Scientist: The site on this bacterial acyl carrier protein mixes positive and negative charges with greasy side chains and exposed backbone. How does an antibody Fv satisfy them all at once?

The target is: MTTKEEIFDLIKNKIVEVLPFLNSTLISPESSLRDFGANSIDRMEILLETMEALNAKVPMTEFGKITNIQGIVDLLYQKLHAG

The starting Fv is: VH: EVQLQQSGAELVKPGASVKLSCTASGFNILIFAIHWVKQRPEQGLEWIGRINAVPGETKYDPKFQGKATITADTSSNTAYLQLSSLTSEDTAVYYCARGELFDYWGQGTTLTVSS VL: DIVLTQSQKFMSTSVGDRVSVTCKASQNIGFILAWYQQKPGQSPKALIYSADERHSGVPDRFTGSGSGTDFTLTISNVQSEDLAEYFCQQNDDDGSTFGGGTKLEIK

Predicted starting complex, target first:
């Protein structure tokens, strides 16, 4: 699971697990978790579960200025392909 | 291109209600929160509240609880701000804005409440 | 409630100058601070998010800085089209507040 598309699909699945009324087809990389009503606990849960599924270990502080889902995808992709 | 088009100016009497609209083009309104902001001359910008992307939960500044109601209609790609029990203090320009970053704003709707 | 204070309501400058607009938060808000420009007769336009990140299309002469309670918008090489009112904003899960605004006049 190493492509940006695969990471995005995983994040969509985790979003719907935490916010079960969302339709995953409406989740767009240009919008934010907060736009869908994810509170700080929801956002942390989504990120931790996504990282667990990817076997990625990224400090939560590195997500602090990321403002949309594309930014999350890009950071995780970068970390997974870093040497 | 992304655009938020707001309804035209309103002249209403005290005690009435009004419903202002904000129609999105270039994106689906369901994927972003939509915020409403009040601006009066000399008083700056005041956040009224927001409606989140589907399922459409709302949040209001305490000053606007009971005054404002925010809704959205997905079939018309439009968000609404309803203001009730209008007084002269409600005379203002009202803006809608998109998303956590307020990256796009509507052109504003002037509401005048006059007896 | 978080209060944002822009202590200078009016500022005057000249084309080519460097000017700084300040914003002070009533409590620590980390870096969750944005800046907006509103030209006469127009709606606000987003400039800066997360204290120092420029929105797409914003000229690099606009620079945000600060964290915690003290924030600054710096405009270098001021241009005549920078005549506007500038607002800071805090926006979190509980709501949003704006600063009172700073009107920048260009001589």
């Amino acid at each position: 699971m190493t492509t940006k598309e695969e990471i995005f699909d995983l994040i969509k699945n985790k979003i719907v697990e935490v916010l079960p009324f969302l339709n995953s087809t409406l989740i767009s990389p240009e919008s934010s978790l907060r736009d869908f009503g994810a509170n700080s606990i929801d956002r942390m849960e989504i990120l931790l579960e996504t990282m667990e599924a990817l076997n990625a270990k990224v400090p939560m502080t590195e997500f602090g200025k990321i403002t949309n889902i594309q930014g999350i995808v890009d950071l995780l992709y970068q970390k997974l392909h870093a040497g | 291109e992304v655009q938020l088009q707001q309804s035209g100016a309103e002249l209403v009497k005290p005690g009435a209600s009004v419903k202002l609209s904000c129609t999105a083009s270039g994106f689906n309104i369901l994927i972003f929160a939509i915020h409403w902001v009040k601006q009066r001359p000399e008083q700056g910008l005041e956040w009224i509240g927001r409606i989140n992307a589907v399922p459409g939960e709302t949040k209001y500044d305490p000053k606007f609880q009971g005054k404002a109601t925010i809704t959205a209609d997905t079939s018309s790609n439009t968000a609404y701000l309803q203001l009730s029990s209008l007084t002269s203090e409600d005379t203002a320009v009202y803006y809608c804005a998109r998303g956590e970053l307020f990256d796009y704003w509507g052109q504003g709707t002037t509401l005048t409440v006059s007896s | 409630d978080i209060v944002l204070t822009q202590s200078q309501k009016f500022m005057s400058t000249s084309v080519g100058d460097r000017v700084s607009v300040t914003c002070k938060a009533s409590q620590n808000i980390g870096f969750i601070l944005a800046w907006y420009q509103q030209k006469p007769g127009q709606s606000p336009k987003a400039l800066i998010y997360s204290a120092d990140e420029r929105h797409s299309g914003v000229p690099d002469r606009f620079t945000g800085s600060g964290s915690g309670t003290d924030f600054t918008l710096t405009i270098s090489n001021v241009q005549s089209e920078d005549l506007a009112e500038y607002f800071c904003q805090q926006n979190d899960d509980d709501g949003s507040t704006f600063g009172g605004g700073t009107k920048l006049e260009i001589k």

Colleague: All structures and outcomes here come from computation, not experiment. H: and L: mark the antibody's heavy and light chains, each numbered sequentially, and target residues have no prefix. Each mutant is compared with the baseline, the best design so far.

Scientist: H:Leu101, in CDR-H3, packs against Thr67. Is H:Leu101→Asn bad news for predicted binding?

Colleague: Neither good nor bad, so the baseline stays. Asparagine keeps the packing and adds a hydrogen bond to Thr67, which may only repay the cost of taking its amide out of water.

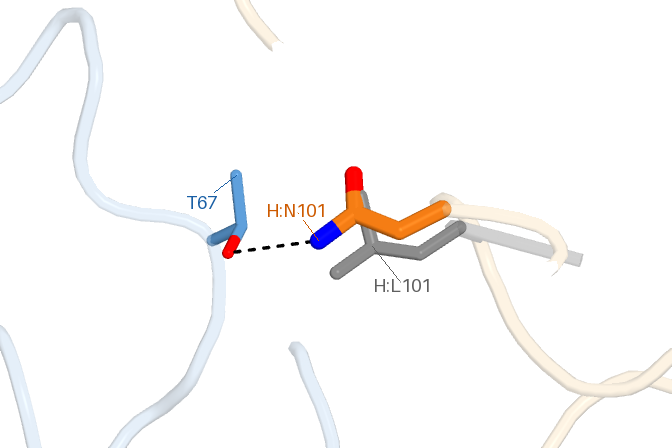
H:Leu101→Asn beside Thr67, with the old side chain gray, the new one orange and the target blue. Each close-up shows one of several predicted models, with close polar atoms joined by dashes; a bond that most other predictions lack is treated as absent in the text.

Scientist: L:Phe31, in CDR-L1, lies against Gly64 and Lys65. Is the L:Phe31→Tyr mutant predicted to bind more tightly or more loosely?

Colleague: Neither; it matches the baseline. Tyrosine covers the same residues, suggesting that the shared ring does the work. Elsewhere, H:Pro55 meets Phe21.

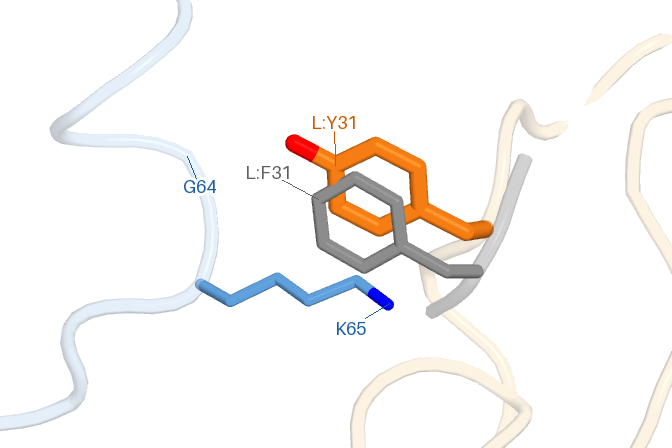
L:Phe31→Tyr with Gly64 and Lys65.

Scientist: H:Ala33 contacts Asp35 and hydrogen-bonds to it through its backbone, H:Val54 grazes Leu22, Leu26 and Phe36, and L:Ser50 touches Lys65. Is H:Ala33→Gly + H:Val54→Leu + L:Ser50→Asp predicted to be stronger or weaker?

Colleague: Much weaker, with no reliable docking arrangement. Glycine might loosen CDR-H1, or leucine crowd the hydrophobic patch, but the edits cannot be separated.

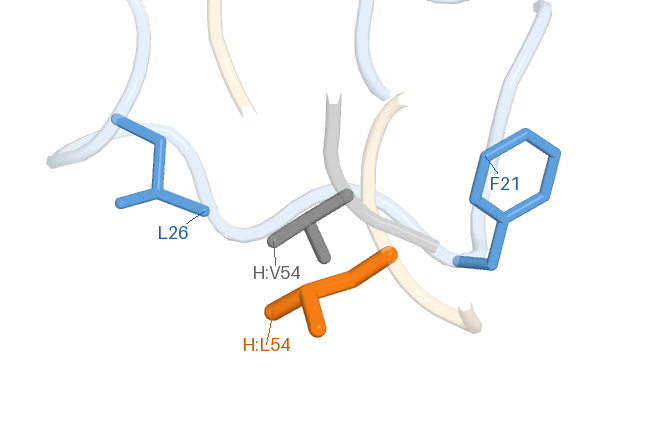
H:Val54→Leu with Phe21 and Leu26.

Scientist: H:Glu100, in CDR-H3, touches Ser32 and Arg34, hydrogen-bonding to the first and salt-bridging the second, while its backbone bonds to Asp35. How does H:Glu100→Asn change predicted affinity?

Colleague: It lowers it sharply, and the complex can no longer be modelled confidently. Asparagine is neutral and shorter, so it probably lacks both the charge and the reach for this polar cluster.

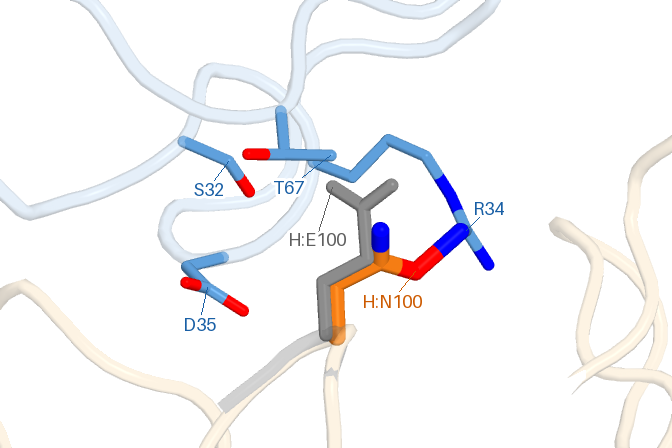
H:Glu100→Asn with Ser32, Arg34, Asp35 and Thr67.

Scientist: H:Phe32 rests on Glu30 and Ser31, framework residue L:Tyr49 on Thr67, and L:Asp52 pairs with Lys65. Is H:Phe32→Val + L:Tyr49→Gln + L:Asp52→Ser bad news?

Colleague: Yes, very bad for predicted binding, and the placement becomes uncertain. Two aromatic surfaces and a salt bridge go together, so no single loss can be blamed.

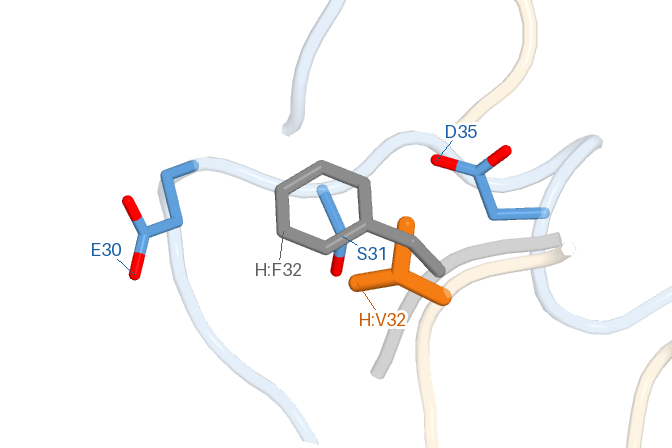
H:Phe32→Val, overlaid on the earlier design's pose, with Glu30, Ser31 and Asp35.

Scientist: L:Asn91, in CDR-L3, only brushes Arg34. Is the L:Asn91→Asp mutant tighter or looser?

Colleague: Looser, as predicted. Aspartate does form a salt bridge with Arg34, and H:Asn52 gains a bond to the Asp35 backbone. However, H:Ala53 loses its backbone bond to Asp35 and its contact with Phe36. Arg34 already has H:Glu100 and L:Asp93 as partners, so another acid may offer too little to offset that.

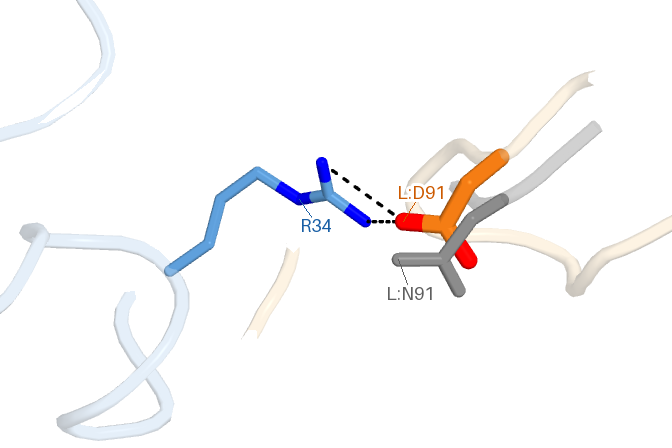
L:Asn91→Asp with Arg34.

Scientist: Back to H:Leu101, against Thr67. Pick the word for H:Leu101→His: stronger or weaker?

Colleague: Weaker in the prediction. Histidine still touches Thr67, and L:Glu53 now reaches Lys65, so the contacts don't explain the drop. Perhaps a rigid ring fits less well than leucine or asparagine.

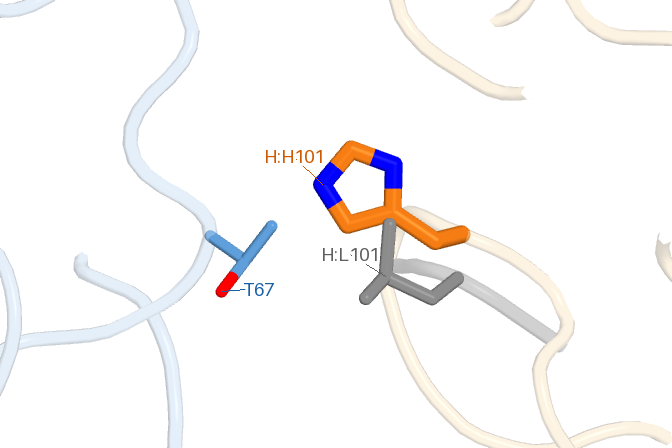
H:Leu101→His with Thr67.

Scientist: H:Phe32, in CDR-H1, sits on Glu30 and Ser31. How does H:Phe32→Lys change affinity?

Colleague: The prediction lowers it. Lysine salt-bridges Asp35 and bonds to the Glu30 backbone, while H:Ala53 gains contact with Asp35 and H:Pro55 with Phe21. But the ring's packing is gone, and Asp35 loses its packing with H:Ala33 and its bond to the H:Glu100 backbone. In this setting, the new pair seems to displace useful contacts.

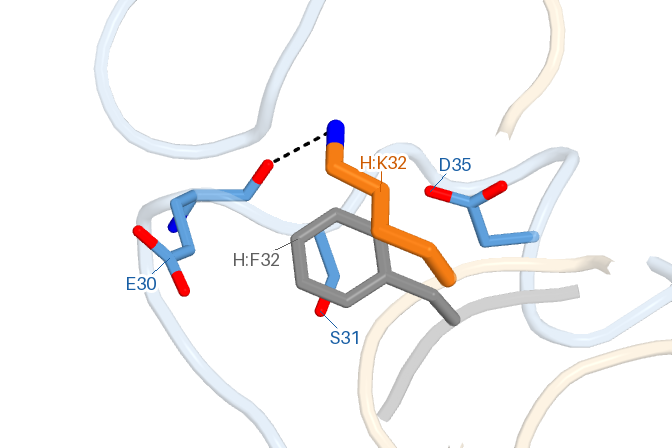
H:Phe32→Lys with Glu30, Ser31 and Asp35.

Scientist: L:Phe31 covers Gly64 and Lys65, L:Tyr49 meets Thr67, and L:Ser50 meets Lys65. Is L:Phe31→Pro + L:Tyr49→Met + L:Ser50→Asp bad news?

Colleague: Yes, predicted binding falls steeply, and no dependable complex emerges. Removing both rings may strip the light chain's grip, whatever aspartate offers Lys65, though none of these edits is isolated.

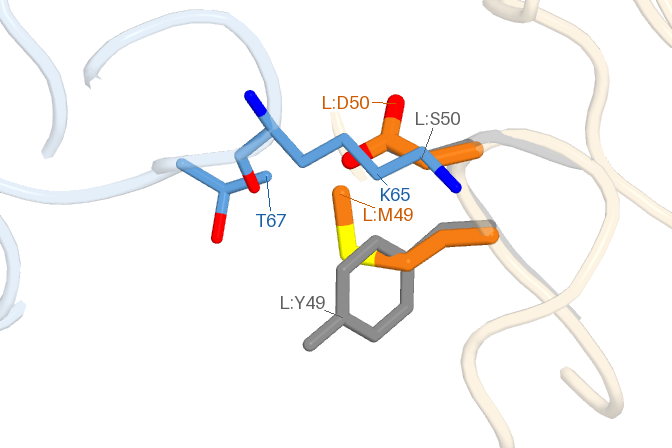
L:Ser50→Asp + L:Tyr49→Met, overlaid on the earlier design's pose, with Lys65 and Thr67.

Scientist: H:Ile31, in CDR-H1, touches Ser28 and Glu30, and its backbone bonds to Ser31. Is the H:Ile31→Thr mutant tighter or looser?

Colleague: It is predicted to be tighter and becomes the baseline. Threonine keeps the Ser28 contact and the backbone bond but lets go of Glu30. With no new contact to credit, my inference is that a smaller, more polar branched residue suits these polar surroundings.

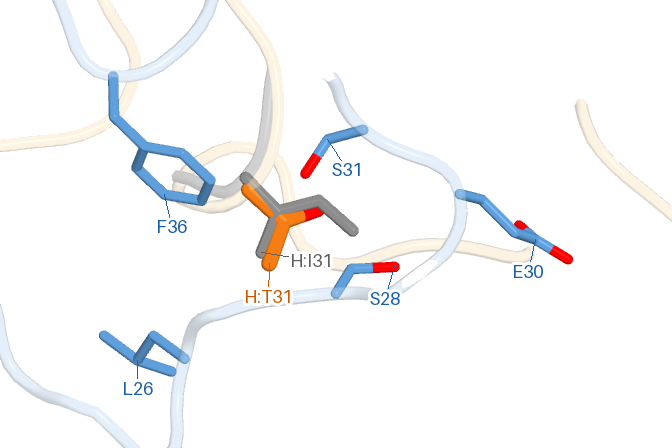
H:Ile31→Thr with Leu26, Ser28, Glu30, Ser31 and Phe36.

Scientist: Now H:Thr31 holds Ser28 and Ser31, L:Tyr49 touches Thr67, and the L:Asn91 backbone bonds to Arg34. Is H:Thr31→Arg + L:Tyr49→Trp + L:Asn91→Gln stronger or weaker?

Colleague: Far weaker, by prediction. Arginine adds packing on Leu26 and bonds to the Thr25 and Leu26 backbones, tryptophan adds Lys65, and L:Asp93 gains contacts with Asn39 and Ser40. Glutamine, though, has no lasting hold on the target. All three side chains grow, so crowding is plausible, but the culprit is unknown.

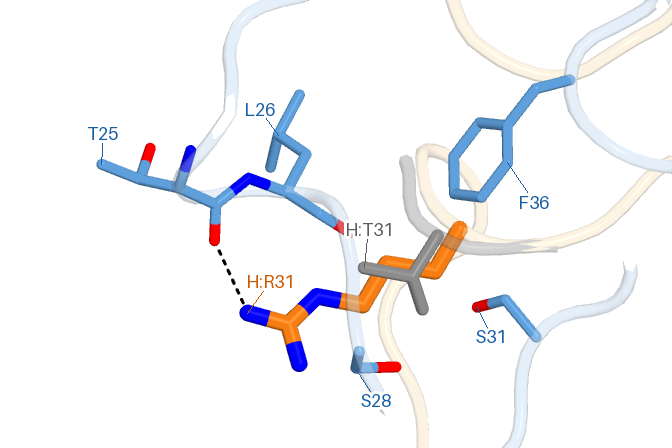
H:Thr31→Arg with Thr25, Leu26, Ser28, Ser31 and Phe36.

Scientist: L:Phe31 still lies on Gly64 and Lys65. How does L:Phe31→Tyr change affinity on this baseline?

Colleague: Predicted affinity is about unchanged, so phenylalanine stays. Tyrosine keeps the packing and this time hydrogen-bonds to the Gly64 backbone, perhaps merely replacing a bond to water.

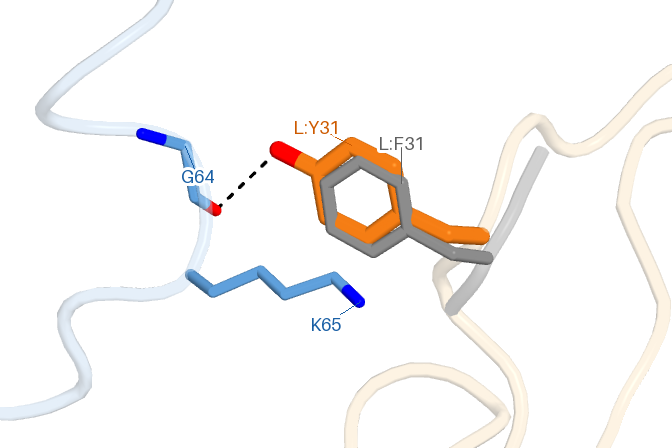
L:Phe31→Tyr beside Gly64 and Lys65.

Scientist: H:Phe32 contacts Glu30 and Ser31, H:Pro55 in CDR-H2 contacts Phe21, and L:Asp92 skims Arg34. Is H:Phe32→Lys + H:Pro55→Ala + L:Asp92→Asn bad news?

Colleague: No, it's good news for predicted binding, and all three edits enter the baseline. Lysine pairs with Asp35, alanine keeps Phe21, and asparagine still skims Arg34. H:Asn52 gains bonds to the Arg34 and Asp35 backbones, and H:Val54 packs against Phe21. Meanwhile H:Thr31 releases Ser28 and Ser31, and H:Ala33 stops packing on Asp35.

Lysine alone was unfavorable on the earlier baseline, so its context seems to matter. Removing proline may let CDR-H2 settle, but no edit can take individual credit.

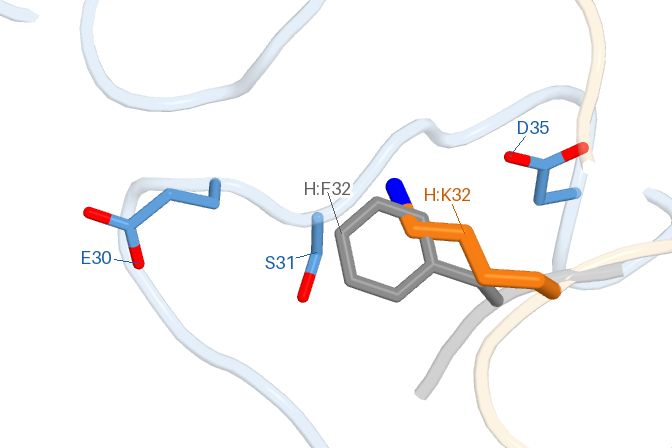
H:Phe32→Lys beside Glu30, Ser31 and Asp35.

Scientist: L:Asn91 is again only just in touch with Arg34. Against this baseline, is L:Asn91→Asp tighter or looser?

Colleague: Neither; computed affinity is similar, and asparagine stays. The salt bridge forms again, now with no losses elsewhere. Losing the neighboring acid at L:92 may make aspartate easier to accommodate, but the bridge still brings no gain.

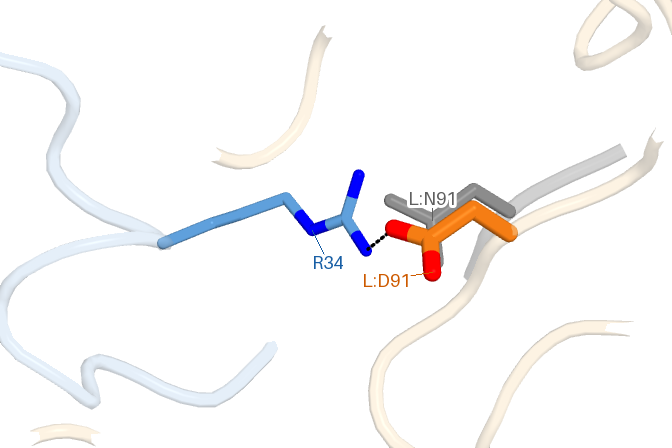
L:Asn91→Asp beside Arg34.

Scientist: H:Ala55 packs against Phe21. Is H:Ala55→Leu stronger or weaker?

Colleague: Much weaker in the prediction. Leucine touches Gly37 as well as Phe21, and H:Glu100 ends up close to the like-charged Asp35. The extra bulk probably shifts the fit and brings those acids together.

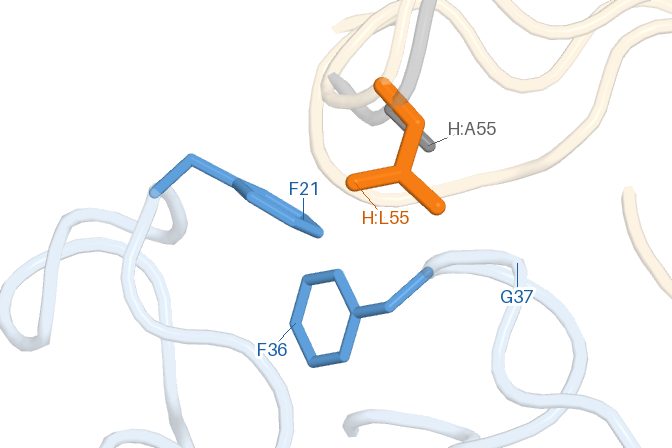
H:Ala55→Leu with Phe21, Phe36 and Gly37.

Scientist: Which design comes out best overall?

Colleague: The one carrying H:Ile31→Thr + H:Phe32→Lys + H:Pro55→Ala + L:Asp92→Asn. Its interface is confidently modelled, and its predicted binding is far better than the starting design's.

Its sequence is: VH: EVQLQQSGAELVKPGASVKLSCTASGFNILTKAIHWVKQRPEQGLEWIGRINAVAGETKYDPKFQGKATITADTSSNTAYLQLSSLTSEDTAVYYCARGELFDYWGQGTTLTVSS VL: DIVLTQSQKFMSTSVGDRVSVTCKASQNIGFILAWYQQKPGQSPKALIYSADERHSGVPDRFTGSGSGTDFTLTISNVQSEDLAEYFCQQNNDDGSTFGGGTKLEIK

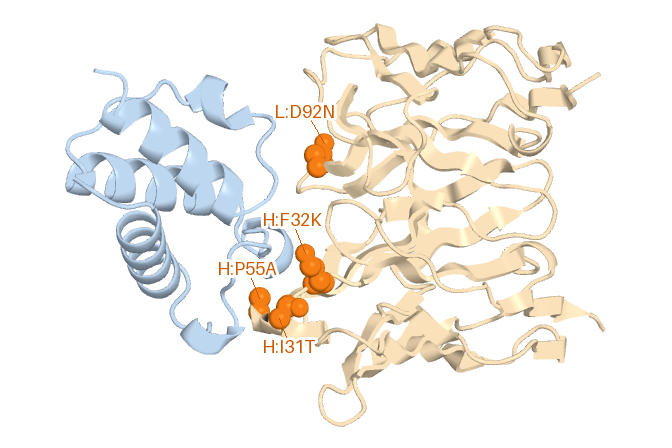
The whole final complex, with the target pale blue, the binder pale orange and side chains that differ from the start as orange spheres.

Scientist: So what does this target want from a binder?

Colleague: The predictions favor a polar center around Arg34 and Asp35. Keep glutamate at H:100, which in the final model bonds to Ser32, packs on Arg34 and holds Asp35 through its backbone. L:Asp93 supplies the acid for Arg34 and Arg43, H:Asn52 bonds to the target's backbone, and the H:Ala33 backbone bonds to Asp35. H:Lys32 pairs with Asp35 too, but is favored only alongside its companion edits.

On one flank, modest side chains meet the hydrophobic patch: H:Leu30 and H:Thr31 on Leu26, H:Val54 on Phe21, Leu22 and Phe36, and H:Ala55 on Phe21. On the other, either phenylalanine or tyrosine at L:31 covers Gly64 and Lys65, L:Asp52 pairs with Lys65, and leucine or asparagine at H:101 meets Thr67. L:Tyr49 also rests on Thr67 and is prudent to keep, although it is only ever changed with other residues.

The predictions disfavor asparagine at H:100, histidine at H:101 and leucine's bulk at H:55, and give no reward for an acid at L:91. Here, an added hydrogen bond or salt bridge is not enough by itself to improve predicted binding.